# A minibinder against Cmr6, mutation by mutation

The starting design is a 66-residue minibinder that lays a helix and neighbouring strands against Cmr6, a type III-B CRISPR RAMP protein from Thermoactinomyces.

Target sequence, possibly a single domain: MIYMKTTSRFIPGMGRPHPVENGVNWHPTLGVPFLPGSSVKGVVRAWAESYNKVDEKTITRIFGPKELEKSAGSVIFFDALPTRHVRLAMDIMTPHHSNYYQGKTKNPHEWETPNPIPFLAVDEGQTFVFAIAPRRLQDQEDLVQVEHWLKEALETMGAGAKTAVGYGRFKKP

Starting design: VKTAVEEYTEFLVELARRLGYDADVKTRPNPNGDVPPPIIVEVIRPGEDDDEDDPDVVKIRVRPRR

Folding the sequences together gives this model.
């Protein structure tokens, strides 16, 4: 199991945040924020495809084909969960429009005084557990590779919502 | 030597207990009628569930006893 600590605010979610609210993904029984195993797999796959220049044959072996076929990859992913109750932070989303900055808005005052939209995020300094397993005993080399990619992806690319603005970054505790 | 599934299951039980739940790894009928544990940690193999599941994701379900 891989322990990683948030170094920025973290929004564990499946996709694009709702315009009015950000969707922290809450575990339905445990009541804690979590990143589903499918999301963990997606983070590692994106890292391998875009940042590591890994060949397509290796990607297909490890993660399976892109289509929703019955073909499975060589590595199994678990839900990422915190080690205990996390500290939450309230953050603010301000709906800004590019039209104002391009000088095309008819009503620039409206754009300069947007209503702030509060949302919850996991605070920095929170420890999460990430887990992966080989599908078969012979998949141990692929497991080791995915473990390295997962750590690199979490430190550099991030996970969850708003990674482009620095959310969802991790380090070793 | 523990498997990754066994390790993660132990972590889930420990986490559930830290969160204030009474957790058990497997549910068995109790012939004495003791109160069942409120949470069952159940491992679902990849591809055993419906079309929602990614075949590369082991789903470990934490749920109330049936």
């Amino acid at each position: 199991m891989i322990y990683m600590k948030t170094t920025s605010r973290f929004i564990p979610g499946m996709g694009r945040p709702h315009p009015v609210e950000n969707g922290v993904n809450w575990h339905p029984t445990l009541g804690v924020p979590f990143l589903p195993g499918s999301s963990v797999k997606g983070v590692v796959r994106a890292w391998a495809e875009s940042y590591n220049k890994v060949d397509e044959k290796t990607i297909t072996r490890i993660f399976g084909p892109k289509e929703l076929e019955k073909s499975a990859g060589s590595v199994i992913f678990f839900d990422a969960l915190p080690t205990r109750h996390v500290r939450l932070a309230m953050d603010i989303m301000t709906p800004h429009h590019s039209n104002y900055y391009q000088g095309k808005t008819k009503n620039p005052h409206e754009w300069e005084t947007p209503n702030p939209i509060p949302f919850l995020a996991v605070d920095e300094g929170q420890t999460f557990v990430f887990a992966i397993a080989p599908r078969r005993l012979q998949d141990q080399e692929d497991l080791v590779q995915v473990e390295h990619w997962l750590k690199e992806a979490l430190e550099t690319m991030g996970a969850g919502a708003k990674t482009a603005v620095g959310y969802g970054r991790f380090k070793k505790p | 030597v523990k498997t990754a599934v066994e390790e993660y299951t132990e972590f889930l039980v420990e986490l559930a207990r830290r969160l204030g739940y009474d957790a058990d790894v497997k549910t068995r009928p109790n012939p004495n009628g003791d109160v069942p544990p409120p949470i069952i940690v159940e491992v679902i193999r990849p591809g055993e569930d419906d079309d929602e599941d990614d075949p590369d994701v082991v789903k470990i379900r934490v749920r109330p006893r049936r």

Along the binder's helix, Tyr8, Phe11, Leu15 and Leu19 cover a largely nonpolar surface that includes target Phe78, Leu81 and Leu30. Binder Tyr21 and Val62 meet target Thr29, while an acidic binder loop pairs with target Lys41 and Arg135.

All structures and binding outcomes here are computed, and none has been tested by experiment. Each variant is made from the working design, the best so far, and replaces it only if predicted binding improves.

## L19Q+V62G

Q: What happens with glutamine at binder position 19 and glycine at 62?

A: Predicted binding is reduced. Leu19 sits against target Leu30, Val32, Arg84 and His85, and Val62, on the third strand, against target His27 and Thr29. The variant has no reliable modelled placement. Lost nonpolar packing at either site could be responsible.

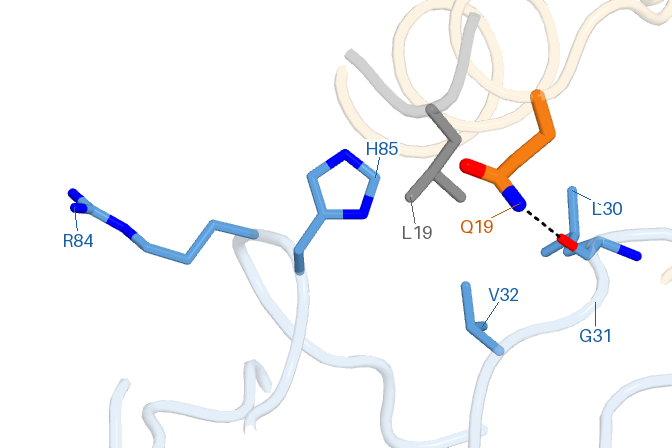
L19Q near target Leu30, Val32, Arg84 and His85, with the old side chain gray, the new orange and target residues blue. The close-ups each come from a single predicted structure, whose polar contacts are dashed; the description keeps to bonds found in a majority of the models.

## L19T+P55M

Q: How does the binder fare with threonine at 19 and methionine at 55?

A: The pair greatly reduces predicted binding, and its position on the target is uncertain. Threonine is shorter and more polar than leucine, and less suited to a helix. Replacing Pro55 may also loosen the loop whose backbone hydrogen-bonds to target Arg135.

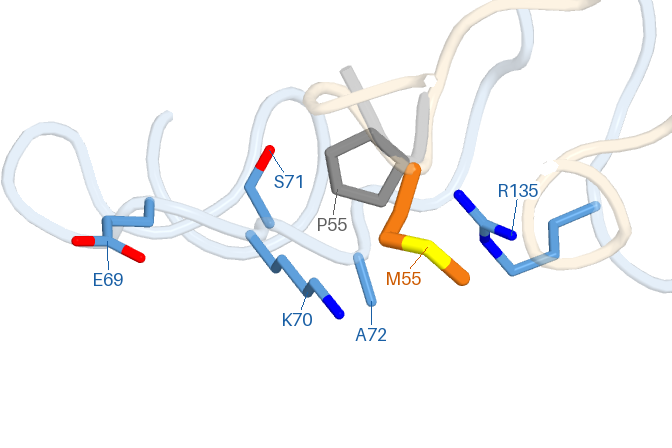
P55M near target Glu69, Lys70, Ser71, Ala72 and Arg135.

## L12H+L19A

Q: What about histidine at 12 and alanine at 19, both on the helix?

A: Predicted binding is sharply reduced, with no trustworthy docking. Alanine suits helices but probably cannot fill Leu19's space. Leu12 only grazes target Leu30 and Leu81, though a polar histidine may be unwelcome between them.

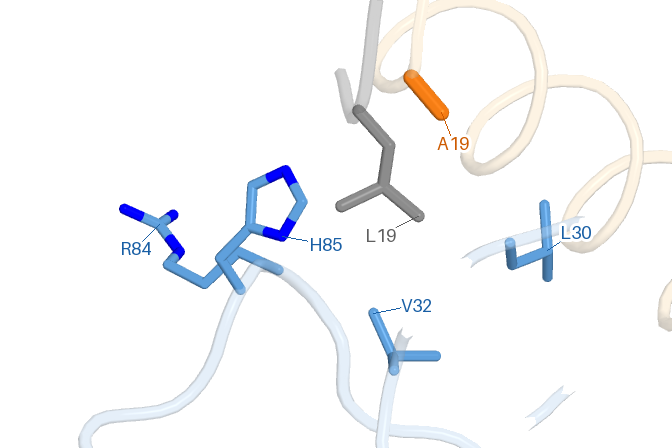
L19A beside target Leu30, Val32, Arg84 and His85.

## E7G+Y21I

Q: Suppose binder Glu7 becomes glycine and Tyr21 isoleucine?

A: These mutations reduce predicted binding and leave the pose unresolved. Tyr21, on the first strand, rests on target Leu30 and hydrogen-bonds to the backbone of target Thr29, a bond isoleucine's side chain cannot make. Glu7 hardly reaches target Met1, but glycine may destabilize the helix.

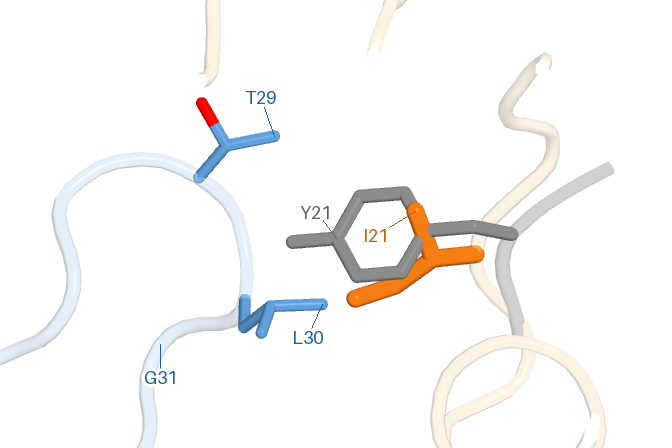
Y21I beside target Thr29, Leu30 and Gly31.

## F11Y+A16I

Q: How does the helix take tyrosine at 11 and isoleucine at 16?

A: Predicted binding is greatly reduced, and no dependable complex emerges. Phe11 nestles among target Met1, Leu81, Thr83 and Val129, where an added hydroxyl might lack a partner. Ala16 just brushes target Leu30, and a branched replacement could crowd it.

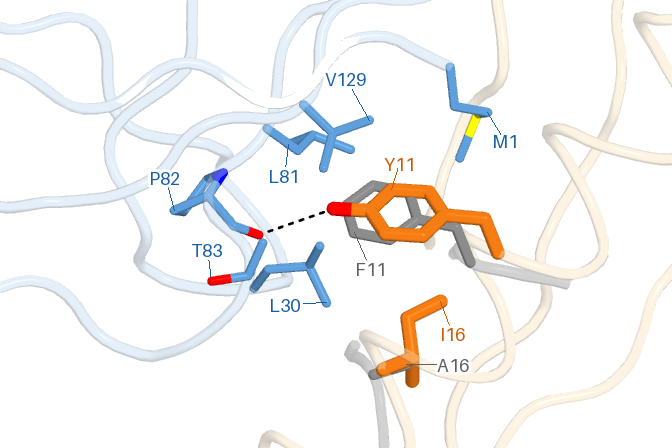
F11Y+A16I with target Met1, Leu30, Leu81, Thr83 and Val129.

## V43P+E48D

Q: What follows from proline at 43, in the second strand, and aspartate at loop position 48?

A: Predicted binding is improved, and this becomes the working design. Neither original residue holds a steady target contact, and afterwards Pro43 merely skims target Thr29.

The binder shifts, however. Its Pro36 now meets target Ile76 and Arg135, and its Ile39 moves from target Thr29 to Phe78. Binder Val5 and Asp54 lose their packing on target Phe78 and Lys41, respectively. The new seating may explain the gain, but neither mutation can be credited alone.

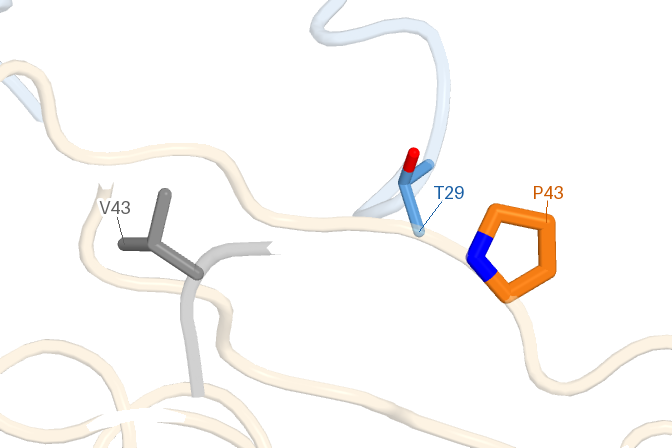
V43P near target Thr29, with the old binder laid onto the new pose.

## A16F+P43S

Q: What if binder Ala16 becomes phenylalanine and Pro43 serine?

A: Predicted binding is strongly reduced. Phe16 presses on target Thr29 and Leu30, while Ser43 makes no lasting contact. Binder Leu15 and Leu19 gain target Leu30 and Arg84, but binder Leu19, Tyr21 and Ile39 lose target Val32, Leu30 and Phe78, respectively. The ring may displace its neighbours, or serine may undo a shape set by proline.

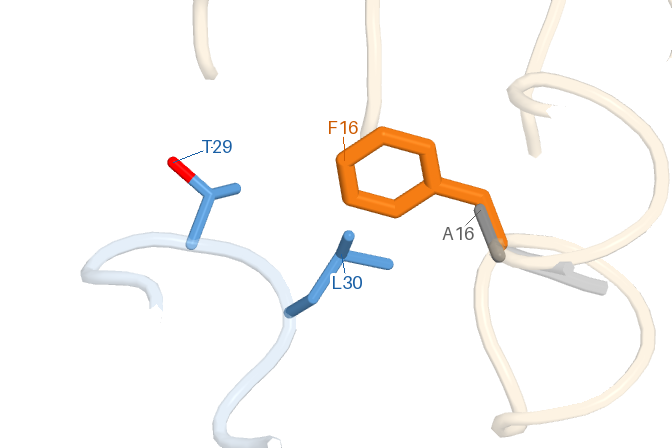
A16F beside target Thr29 and Leu30.

## L12V+L15F

Q: What comes of a smaller valine at 12 and a larger phenylalanine at 15?

A: The exchange reduces predicted binding. Position 12 stays in faint contact with target Leu81. Leu15 lies on target Leu81 and Thr83, whereas Phe15 leaves Leu81 and spreads over target Leu30, Val32, Pro82, Thr83 and Arg84. Touching more residues need not mean fitting better.

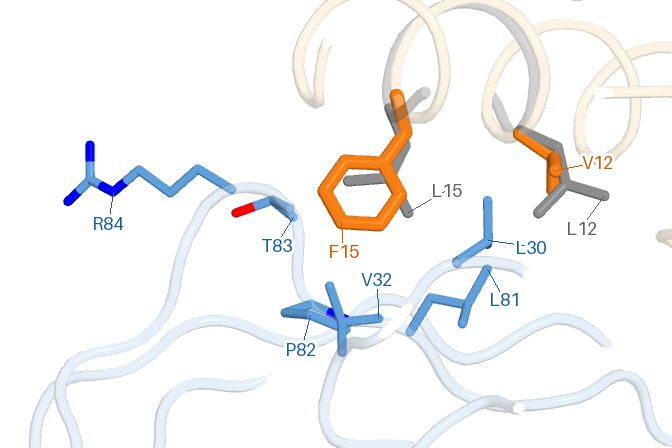
L12V+L15F with target Leu30, Val32, Leu81, Pro82, Thr83 and Arg84.

## G47D+D48E

Q: How does a binder loop respond to aspartate at 47 and glutamate at 48?

A: Predicted binding is essentially unchanged, so the working design stays. Neither position engages the target steadily, before or after, and the extra charge probably faces solvent.

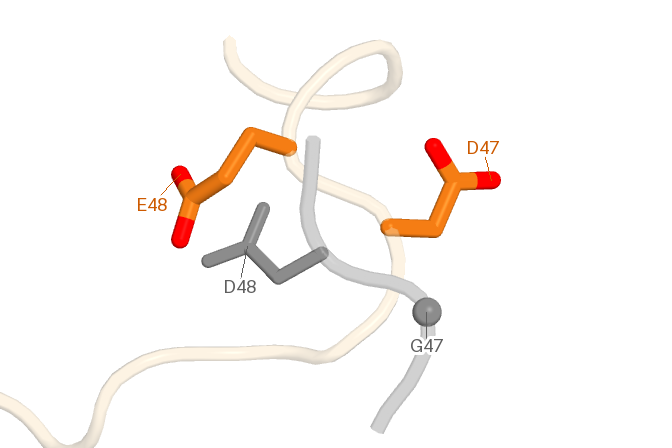
G47D+D48E, with no target residue close enough to draw.

## L12N+V62Q

Q: What do amide side chains do at binder positions 12 and 62?

A: They greatly reduce predicted binding, leaving no convincing placement. In the working design, Leu12 and Val62 only graze target Leu81 and Thr29, respectively, so direct contacts explain little. Asparagine may disturb the helix or the binder's own core.

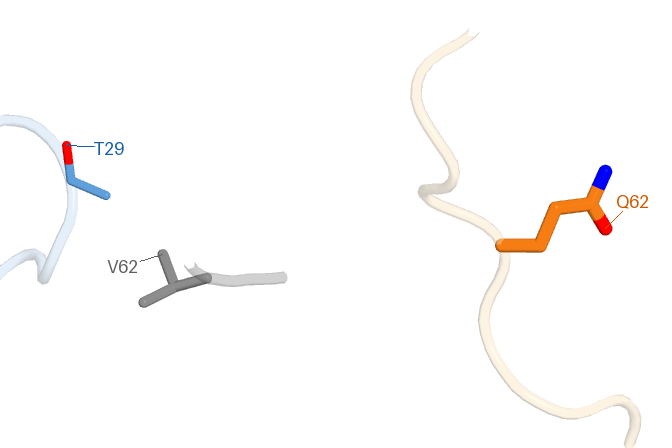
V62Q near target Thr29, with the variant laid onto the earlier design's pose.

## Y8H+L19T

Q: And histidine at 8 together with threonine at 19?

A: Predicted binding is severely reduced, and the docking becomes unreliable. Tyr8 lies against target Phe78 and Ala131 and hydrogen-bonds to the backbone of target Asp79. The shorter histidine may miss that bond, while threonine probably covers target Leu30 and Val32 poorly.

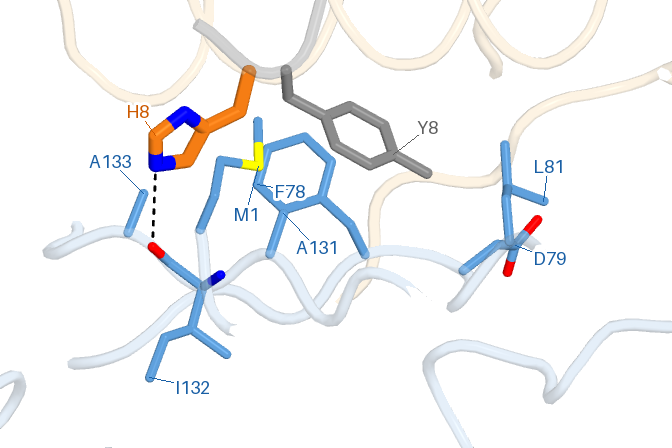
Y8H near target Phe78, Asp79 and Ala131.

## F11W+D34Y

Q: What results from tryptophan at 11 and tyrosine at loop position 34?

A: The result is reduced predicted binding. Trp11 keeps target Met1, Leu81 and Val129 but loses Thr83. Asp34 lightly contacts target Arg135 and Arg136, while Tyr34 brushes only Arg135. A poorer ring fit or lost charge attraction may outweigh gains elsewhere, such as binder Tyr21's hydrogen bond to the backbone of target Leu30.

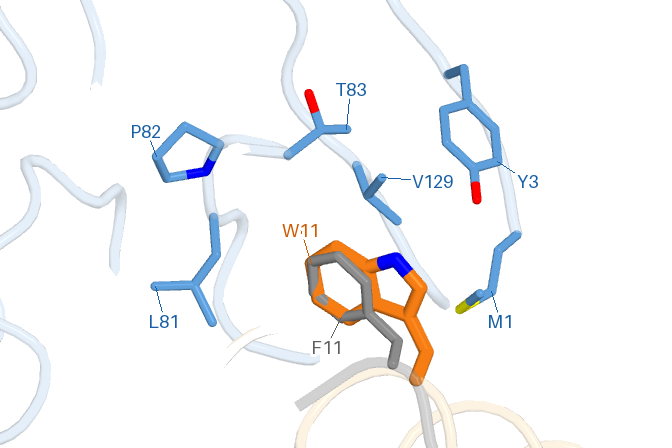
F11W among target Met1, Leu81, Thr83 and Val129.

## A16K+L19P

Q: Suppose the helix carries lysine at 16 and proline at 19?

A: Predicted binding is greatly reduced, without a credible pose. Proline lacks the backbone hydrogen a helix needs and probably forfeits Leu19's packing on target Leu30, Val32 and His85. Lysine would put a charge beside that same nonpolar Leu30.

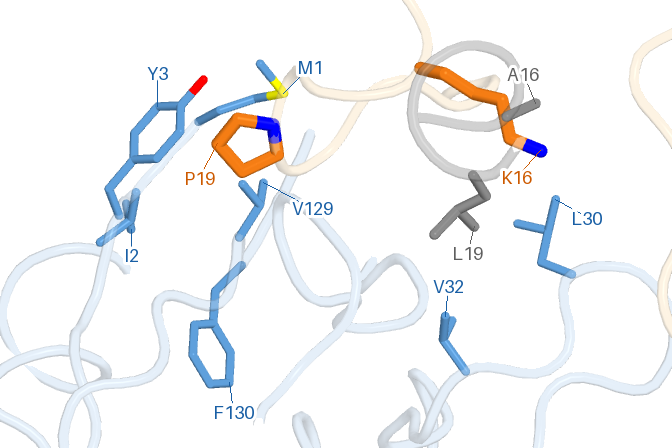
A16K+L19P with target Met1, Leu30, Val32 and Val129, the variant laid onto the earlier design's pose.

## I39V+P55D

Q: What is the effect of valine at 39 and aspartate at 55?

A: Together they improve predicted binding, and both enter the working design. On the second strand, Ile39's packing against target Phe78 dwindles to a light touch with valine. Loop position 55 has no stable contact in either design. The contacts do not explain this gain.

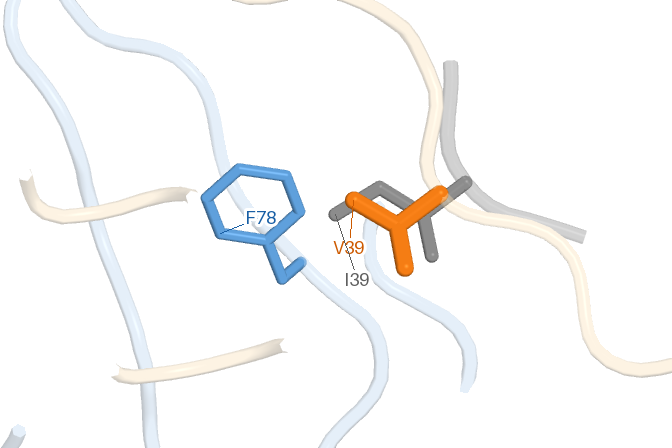
I39V beside target Phe78.

## Y8M+L19Q

Q: How do methionine at 8 and glutamine at 19 compare with the residues they replace?

A: With them, predicted binding is much reduced and the binder cannot be placed reliably. Methionine is nonpolar but lacks Tyr8's ring and its hydroxyl for the backbone of target Asp79. Glutamine would bring a polar amide to target Leu30 and Val32. Either could weaken the helix's modelled hold.

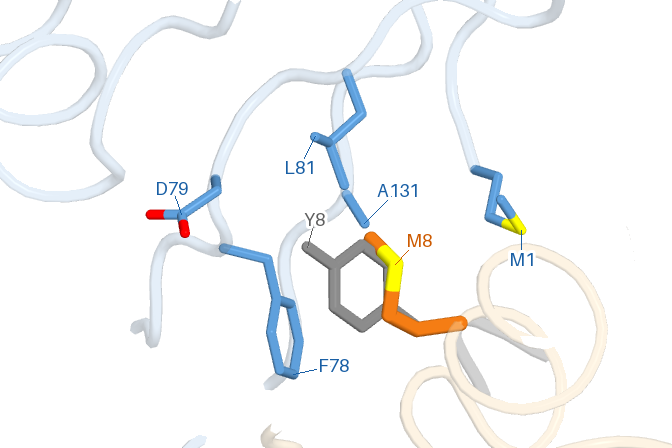
Y8M near target Phe78, Asp79 and Ala131.

## A23V+P29V

Q: What happens when binder Ala23, in the first strand, and Pro29, in a loop, both become valine?

A: Predicted binding is improved, and both mutations are kept. Neither position has a steady target contact, before or after. Valine favors strands, so a better-supported fold is one possible reason.

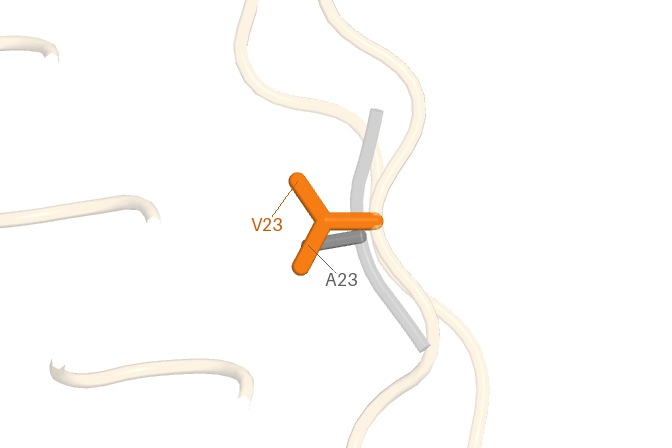
A23V, with no target residue close enough to draw.

## The resulting design and what Cmr6 wants

The best design carries A23V+P29V+I39V+V43P+E48D+P55D. Its predicted binding is greatly improved over the start, and its interface is modelled with confidence.

Final design: VKTAVEEYTEFLVELARRLGYDVDVKTRVNPNGDVPPPVIVEPIRPGDDDDEDDDDVVKIRVRPRR

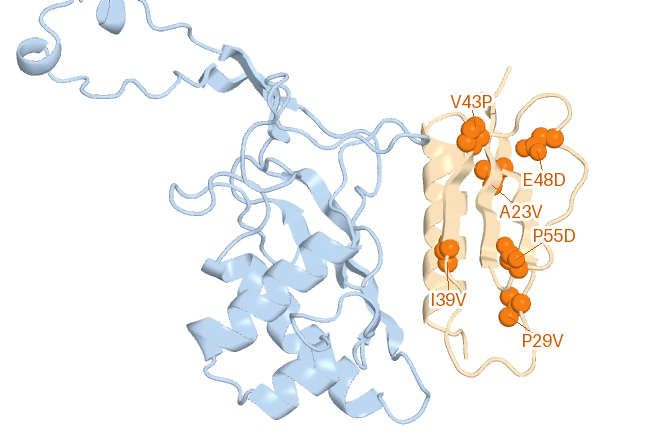
The whole final complex, with the target pale blue, the binder pale orange and side chains that differ from the start as orange spheres.

The predictions favor a closely fitted, largely nonpolar helix face. Binder Tyr8 supplies a ring for target Phe78 and a hydroxyl for the backbone of target Asp79. Binder Phe11 and Leu15 cover target Leu81 and Thr83, and binder Leu19 fills the site at target Leu30, Val32 and His85. Binder Arg18 and Tyr21 add hydrogen bonds to the target backbone at Thr83 and Thr29.

Around this face, binder Pro36 rests on target Ile76 and Arg135, binder Val41 meets target His27, Thr29 and Leu30, and binder Asp34 forms a salt bridge with target Arg136.

Because the mutations come in pairs, rules for single positions remain inferences. The predictions disfavor small, polar or helix-breaking residues at binder position 19, polar ones at 12, extra bulk at 11, 15 or 16, and replacing Tyr8 or Tyr21. They favor keeping the helix face intact while exploring the strands and loops around it.